# Shaping a nanobody against a VbhA antitoxin domain

The target is a VbhA antitoxin domain-containing protein from Mesorhizobium, possibly just one domain of it: MMGKQLQQRYMRVTDEKSSFLRDVCKTLRREYGYPAGSEQAMGIANEILALFESGLTDEESLLDAYRRGKV

The starting binder is a 125-residue nanobody: QVQLVETGGGLVQAGGSLRLSCAASGRSLSDFAMAWFRQAPGTEREFVALISLLGSTLYADSVKGRFVISRDNDKNMAYLQMNSLKSEDTAIYYCGARDPRRGYSGHLLDAMDYWGQGTQVTVSS

This is the structural model for those sequences.
Amino acid sequence: MMGKQLQQRYMRVTDEKSSFLRDVCKTLRREYGYPAGSEQAMGIANEILALFESGLTDEESLLDAYRRGKV
Amino acid sequence: QVQLVETGGGLVQAGGSLRLSCAASGRSLSDFAMAWFRQAPGTEREFVALISLLGSTLYADSVKGRFVISRDNDKNMAYLQMNSLKSEDTAIYYCGARDPRRGYSGHLLDAMDYWGQGTQVTVSS
């Protein structure tokens, strides 16, 4: 259950039609040095989706929240 | 209106486990992101865990790998399973609910729509 949901969320974020979330996740994974498709990159995508799905829908706000390590 | 009631707190020895429950009434939790926060004396209320209405999760670094947030929309409940408890986890734990249709900026703490009254967790060494 958990692994399937994480992979599905990663795929949603990397979809070209979700370009702004993809850009946020790409920025963060590169900043932290994680390869695309890595467990760490999928972790970022899941956390960004959690924030986005809670109503934090602005790119700068998402970057800021993640970098602070808190919401 | 939504009312949230936390249960499951108590005294537990370090290394132990507790499961907190958050019962909601008034509206279905399926409409909300749910979160747990905690507050120790002399500190600010701090984020613990978030689960979106679609099941995506986020954890504070201090609890990753030890705590698990979950939800059961059929029972209108959210949960926090707390394992490998430490004295630093001693706090009042609050559940909160947020309607994601209203966007926010800044901190999730300031954007929660509803709060429970809290349940005390005390971890003894």
């Amino acid at each position: 259950m958990m692994g399937k949901q994480l992979q599905q969320r990663y795929m949603r974020v990397t979809d070209e039609k979700s370009s702004f979330l993809r850009d946020v996740c790409k920025t963060l994974r590169r900043e932290y040095g994680y390869p695309a498709g890595s467990e760490q990159a999928m972790g970022i995508a899941n956390e960004i989706l959690a924030l986005f799905e809670s109503g934090l829908t602005d790119e700068e706000s998402l970057l800021d929240a993640y970098r602070r390590g808190k919401v | 209106q939504v009312q949230l009631v936390e249960t499951g707190g108590g005294l537990v020895q370090a290394g132990g486990s507790l499961r907190l429950s958050c019962a909601a009434s008034g509206r279905s939790l399926s409409d909300f992101a749910m979160a747990w926060f905690r507050q120790a004396p002399g500190t600010e209320r701090e984020f613990v865990a978030l689960i979106s209405l679609l099941g995506s999760t986020l954890y504070a670094d201090s609890v990753k790998g030890r705590f698990v947030i979950s939800r059961d929309n059929d029972k209108n409940m959210a949960y926090l399973q707390m394992n490998s408890l430490k004295s630093e986890d001693t706090a009042i734990y609050y559940c909160g609910a947020r309607d994601p249709r209203r966007g926010y900026s800044g901190h999730l703490l300031d954007a929660m729509d509803y709060w429970g009254q809290g349940t005390q967790v005390t971890v003894s060494s």

The site is mostly helical. Target residues Arg9, Arg12, Asn46, Glu47, Leu49, Ala50, Leu51, Glu53, Ser54, Ser61 and Arg68 lie in helices, while Gly55, Leu56, Thr57, Lys70 and Val71 lie in loops. The nanobody meets it mainly through CDR2 and CDR3. Numbering is sequential along each chain and follows no antibody scheme.

None of these nanobodies was made or assayed, so every structure and outcome is computed. Each step mutates the template, meaning the best design so far, and is compared with it.

## 1. What does Thr57→Val/Leu58→Ile do?

Predicted binding is reduced. In the binder's CDR2, Thr57 makes a backbone hydrogen bond to target Asn46, whereas valine only grazes Asn46 and Ala50. Leu58 rests on target Glu47, Leu51 and Val71; isoleucine keeps the first two and trades Val71 for Ala50 and Lys70. The lost bond or the altered packing could be responsible, and the template keeps both original residues.

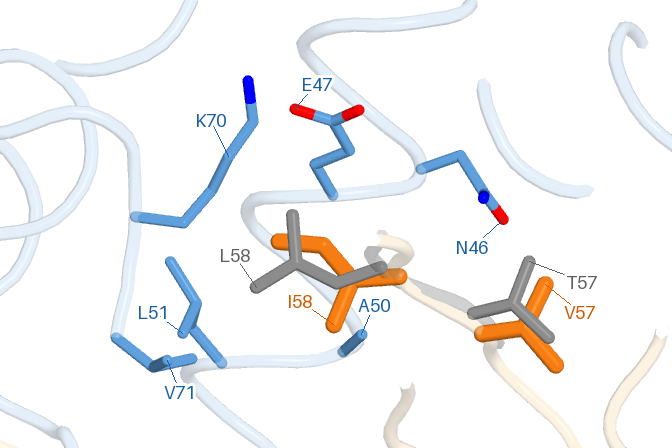
Thr57→Val/Leu58→Ile near target Asn46, Glu47, Ala50 and Leu51, with old side chains gray, new ones orange and target residues blue. Only one of the repeated predictions is pictured each time, with dashes for its possible hydrogen bonds; the text counts only contacts that most of the models share.

## 2. How does Leu58→Gly fare?

The modelled interaction gets much weaker. Glycine leaves no side chain to cover target Glu47, Leu51 and Val71, and the nanobody can no longer be placed reliably. The leucine probably supplies important nonpolar packing, though glycine may also loosen the backbone.

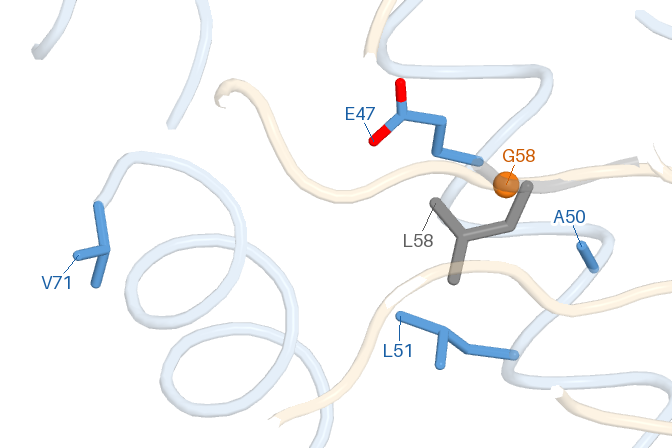
Leu58→Gly with target Glu47, Ala50, Leu51 and Val71.

## 3. What happens with His107→Phe?

This mutation is computed to be strongly unfavorable. His107 in CDR3 lies against target Arg68 and Val71, hydrogen bonding to Arg68 and to the Val71 backbone. Phenylalanine offers a ring without the nitrogens that make such bonds. Its complex is too uncertain to inspect, but the position seems to need polarity as well as a flat surface.

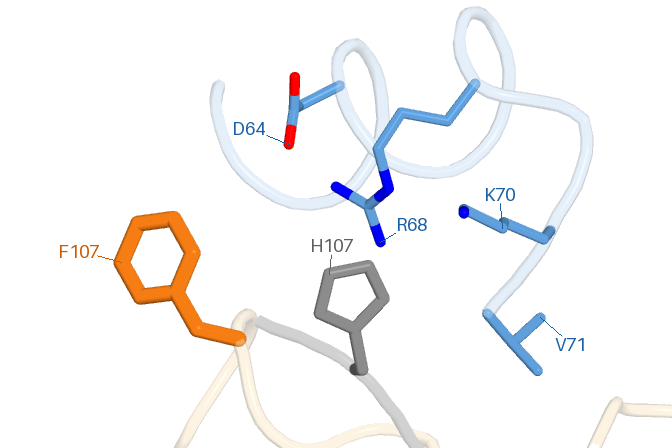
His107→Phe laid onto the template's pose, near target Arg68, Lys70 and Val71.

## 4. What comes of Leu108→Ile?

The variant is far inferior by the score. Leu108 in CDR3 nestles against target Val71, and their backbones share a hydrogen bond. With isoleucine, no dependable binding mode emerges. It is just as hydrophobic but branches closer to the backbone, which may disturb that close pairing.

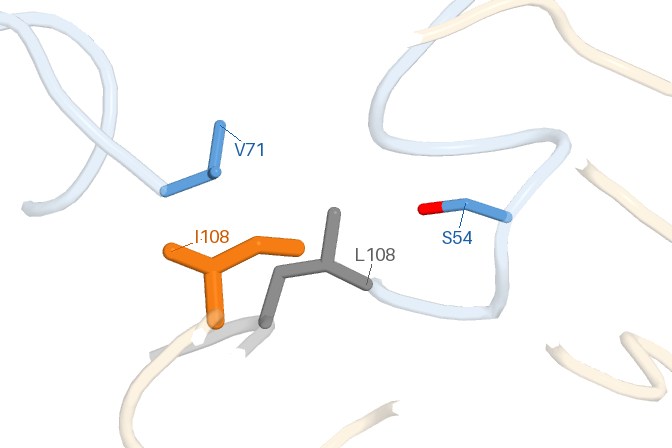
Leu108→Ile laid onto the template's pose, with target Ser54 and Val71.

## 5. What is the effect of Ser56→Thr?

The modelled interaction gets stronger. Ser56 in CDR2 hydrogen bonds to target Arg9 and Glu53 and sits on Leu49 and Ala50. Threonine keeps the Glu53 bond and that packing, now leans on Arg9, and hydrogen bonds to Arg12 instead. A hydroxyl with an added methyl plausibly suits a spot where charged and nonpolar groups meet.

The gain comes even though framework Lys64 loses its salt bridge to target Glu47. Thr56 joins the template.

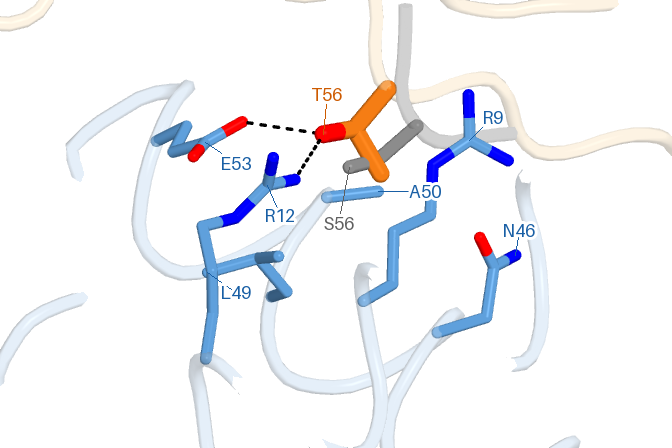
Ser56→Thr among target Arg9, Arg12, Leu49, Ala50 and Glu53.

## 6. Where does Ser52→Asp/Gly103→Asn lead?

The predicted effect is strongly negative. Ser52 in CDR2 touches and hydrogen bonds to target Glu53, while Gly103 in CDR3 only brushes target Gly55. The double mutant has no trustworthy placement. An aspartate beside a glutamate suggests charge repulsion, although this step cannot separate the two mutations.

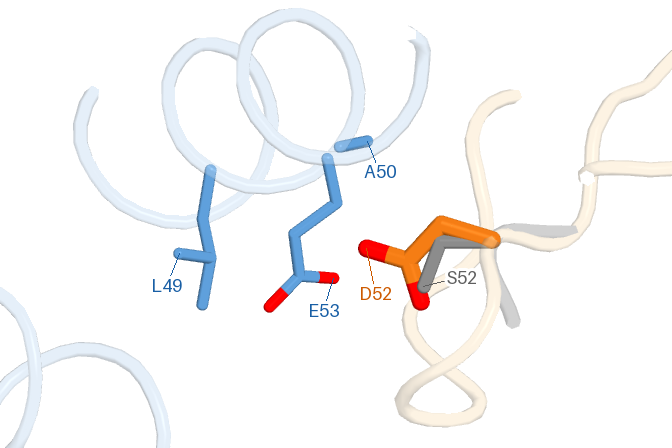
Ser52→Asp laid onto the template's pose, near target Leu49, Ala50 and Glu53.

## 7. How does Ala33→Lys compare?

Predicted binding is sharply reduced. Ala33 in CDR1 sets its methyl against target Ser54, a residue also contacted by binder Leu50 and Pro100. The lysine variant's position on the target is unresolved. A long, charged side chain probably cannot fit into such close quarters.

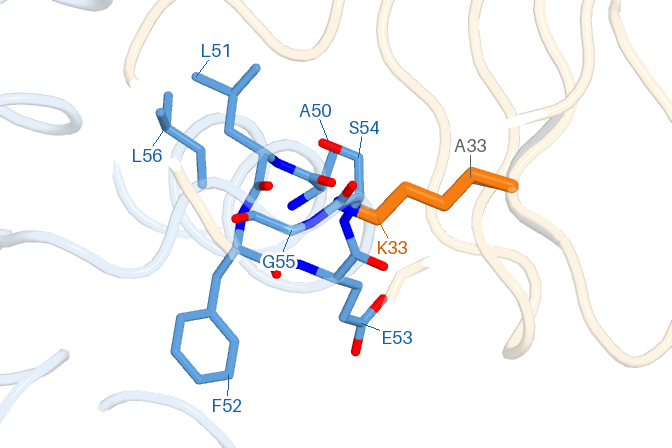
Ala33→Lys laid onto the template's pose, with target Ala50 through Leu56.

## 8. What follows from Leu54→Ile/Gly106→Val?

Together they are computed to be highly unfavorable. In the template, CDR2's Leu54 lies on target Glu53, and CDR3's Gly106 makes a backbone hydrogen bond to target Arg68. Both replacements branch next to the backbone and could distort their loops. With no reliable complex to examine, neither can be singled out.

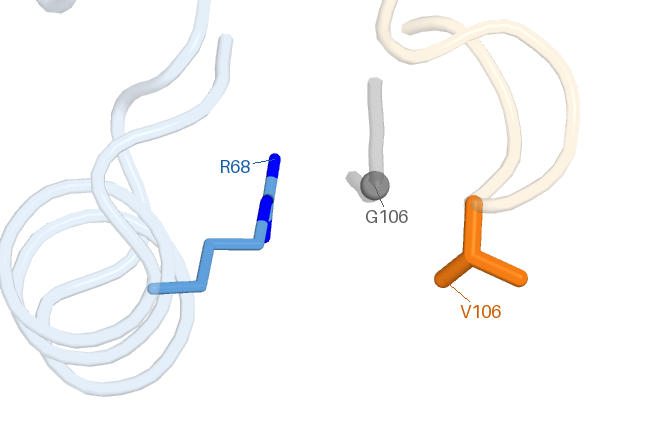
Gly106→Val laid onto the template's pose, beside target Arg68.

## 9. What does Gly106→Asp bring?

The modelled interaction is much weaker. Aspartate could in principle pair with target Arg68, the partner of Gly106's backbone, yet the model finds no convincing arrangement. The loop may need glycine's small size or unusual backbone angles, which would also fit the valine result in step 8.

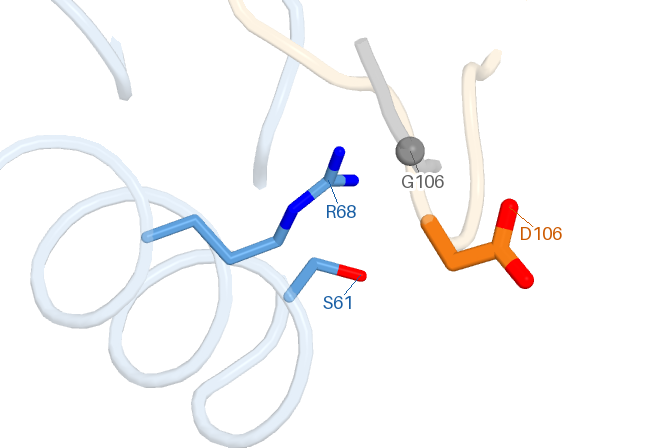
Gly106→Asp with target Ser61 and Arg68.

## 10. How does Leu58→Ser/Tyr104→Arg turn out?

By the score, this design is far inferior. Binder Leu58 now covers target Glu47, Ala50 and Leu51. Tyr104 in CDR3 hydrogen bonds to target Ser54, pairs backbones with Gly55, and lies over Gly55 and Leu56. The variant's binding mode is uncertain. Shrinking the leucine and replacing the ring with a flexible, charged chain could each cost packing.

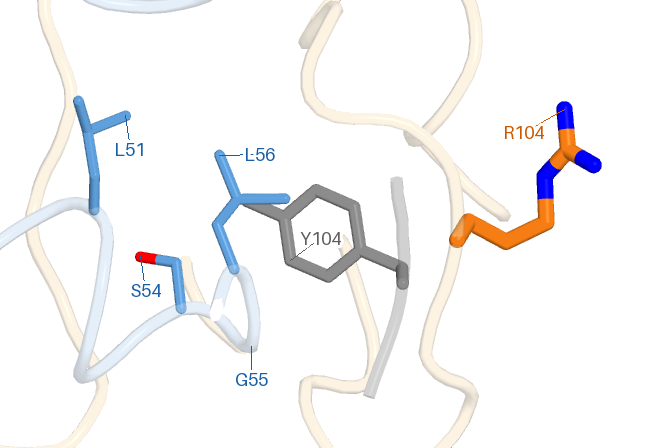
Tyr104→Arg near target Leu51, Ser54, Gly55 and Leu56.

## 11. What is the result of Leu53→Arg/Gly55→Gln?

Predicted binding is improved. Both positions are in the binder's CDR2. Leu53 hardly reaches target Glu53, and the arginine makes no lasting contact with the target. Gln55 retains the glycine's backbone hydrogen bond to target Arg9.

These contacts do not explain the gain. Replacing a little-used hydrophobic side chain or stiffening the loop might help, but neither mutation is tried alone. Both enter the template.

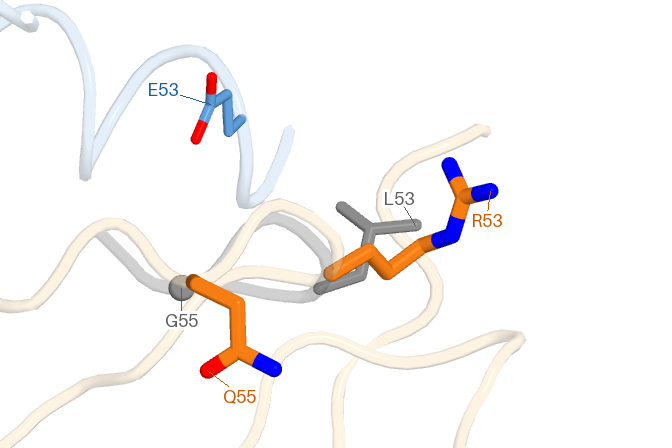
Leu53→Arg/Gly55→Gln with target Glu53.

## 12. What does Arg98→Asn do?

Predicted binding is essentially unchanged. Arg98 in CDR3 hydrogen bonds to the backbone of target Ser54, and asparagine does the same. A donor group may matter more here than length or positive charge. The template keeps arginine.

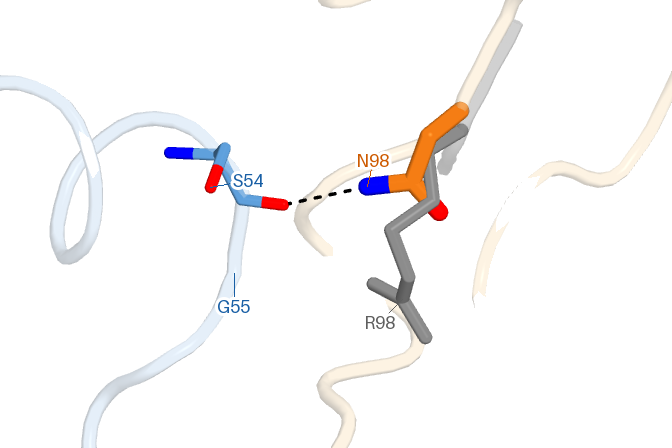
Arg98→Asn with target Ser54 and Gly55.

## 13. How does Thr57→Phe/Leu108→Asp fare?

The pair has a large negative predicted effect. Binder Thr57 bonds through its backbone to target Asn46, and Leu108 holds target Val71. The mutant cannot be positioned with confidence. Aspartate puts charge into a nonpolar contact, while phenylalanine adds considerable bulk to CDR2, so either might be at fault.

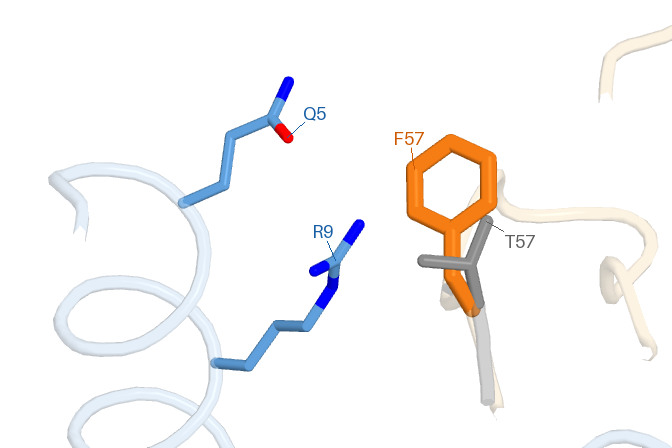
Thr57→Phe laid onto the template's pose, near target Gln5 and Arg9.

## 14. What happens with Gly103→Glu?

The computed effect is about neutral. Where binder Gly103 skims target Gly55, glutamate reaches target Thr57, touching it and forming a hydrogen bond. Perhaps the bond only repays the cost of taking a charged group out of water. Gly103 stays, but its tolerance of a side chain hints that Asp52 is the likelier problem in step 6.

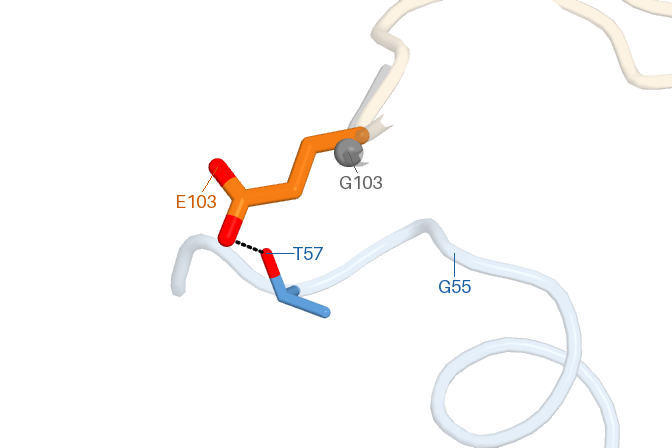
Gly103→Glu with target Gly55 and Thr57.

## 15. What comes of Leu58→His?

The modelled interaction weakens greatly. Binder Leu58 spans target Glu47, Ala50 and Leu51, but histidine keeps only Glu47. A flat, polar ring seems a poor match for this nonpolar stretch of helix. Along with the earlier substitutions here, this suggests that both leucine's shape and its hydrophobicity count.

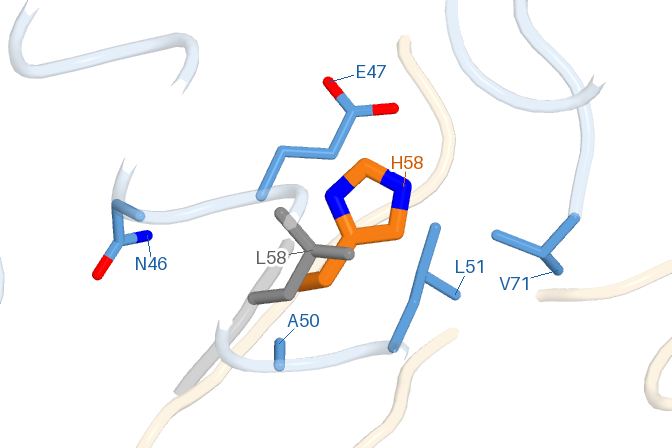
Leu58→His near target Glu47, Ala50, Leu51 and Val71.

## 16. What is the effect of Tyr104→His?

It is computed to be very unfavorable. Binder Tyr104 hydrogen bonds to target Ser54 and the Gly55 backbone while covering Gly55 and Leu56. The histidine variant yields no credible complex. Although aromatic and able to hydrogen bond, histidine may be too short and polar to do tyrosine's job.

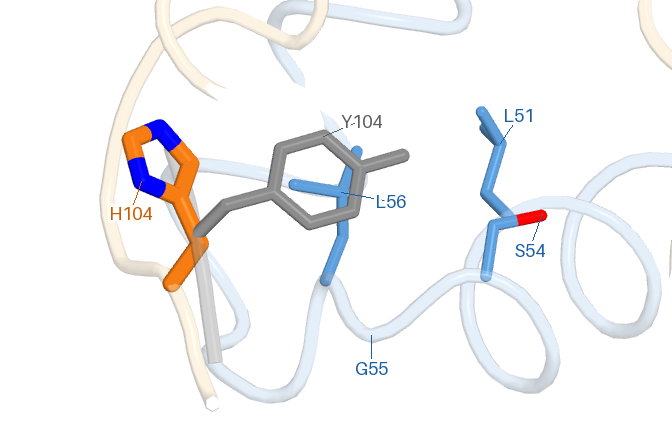
Tyr104→His with target Leu51, Ser54, Gly55 and Leu56.

## What does this target want from a binder?

The best design is the template from step 11, carrying Leu53→Arg/Gly55→Gln/Ser56→Thr. It is far superior to the start by the score, and its interface is predicted with confidence.

Its sequence is: QVQLVETGGGLVQAGGSLRLSCAASGRSLSDFAMAWFRQAPGTEREFVALISRLQTTLYADSVKGRFVISRDNDKNMAYLQMNSLKSEDTAIYYCGARDPRRGYSGHLLDAMDYWGQGTQVTVSS

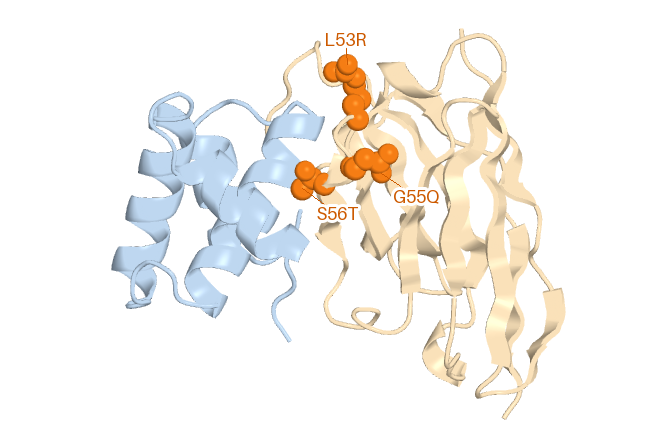
The final complex, with the target pale blue, the binder pale orange and the side chains that differ from the start as orange spheres.

In CDR2, the predictions favor leucine at 58 over target Ala50 and Leu51, and threonine at 56, bonding to target Arg12 and Glu53 while packing on Leu49 and Ala50. Binder Ser52 and Leu54 also engage Glu53, and the backbones of Gln55 and Thr57 hold target Arg9 and Asn46. Arg53 and Gln55 are favored as a pair, for reasons the contacts leave open.

In CDR3, they favor tyrosine at 104 across target Ser54 to Leu56, glycine at 106 and a polar histidine ring at 107 against target Arg68, and leucine at 108 on target Val71. Position 98 accepts either hydrogen bond donor tried, and 103 tolerates glutamate without a predicted gain.

The predictions argue against a long, charged residue at binder position 33, a small or polar one at 58 and, less certainly, an acid at 52 facing target Glu53. They also caution against seemingly conservative swaps at 104, 107 and 108, where the precise shape and polarity of the side chain appear to matter.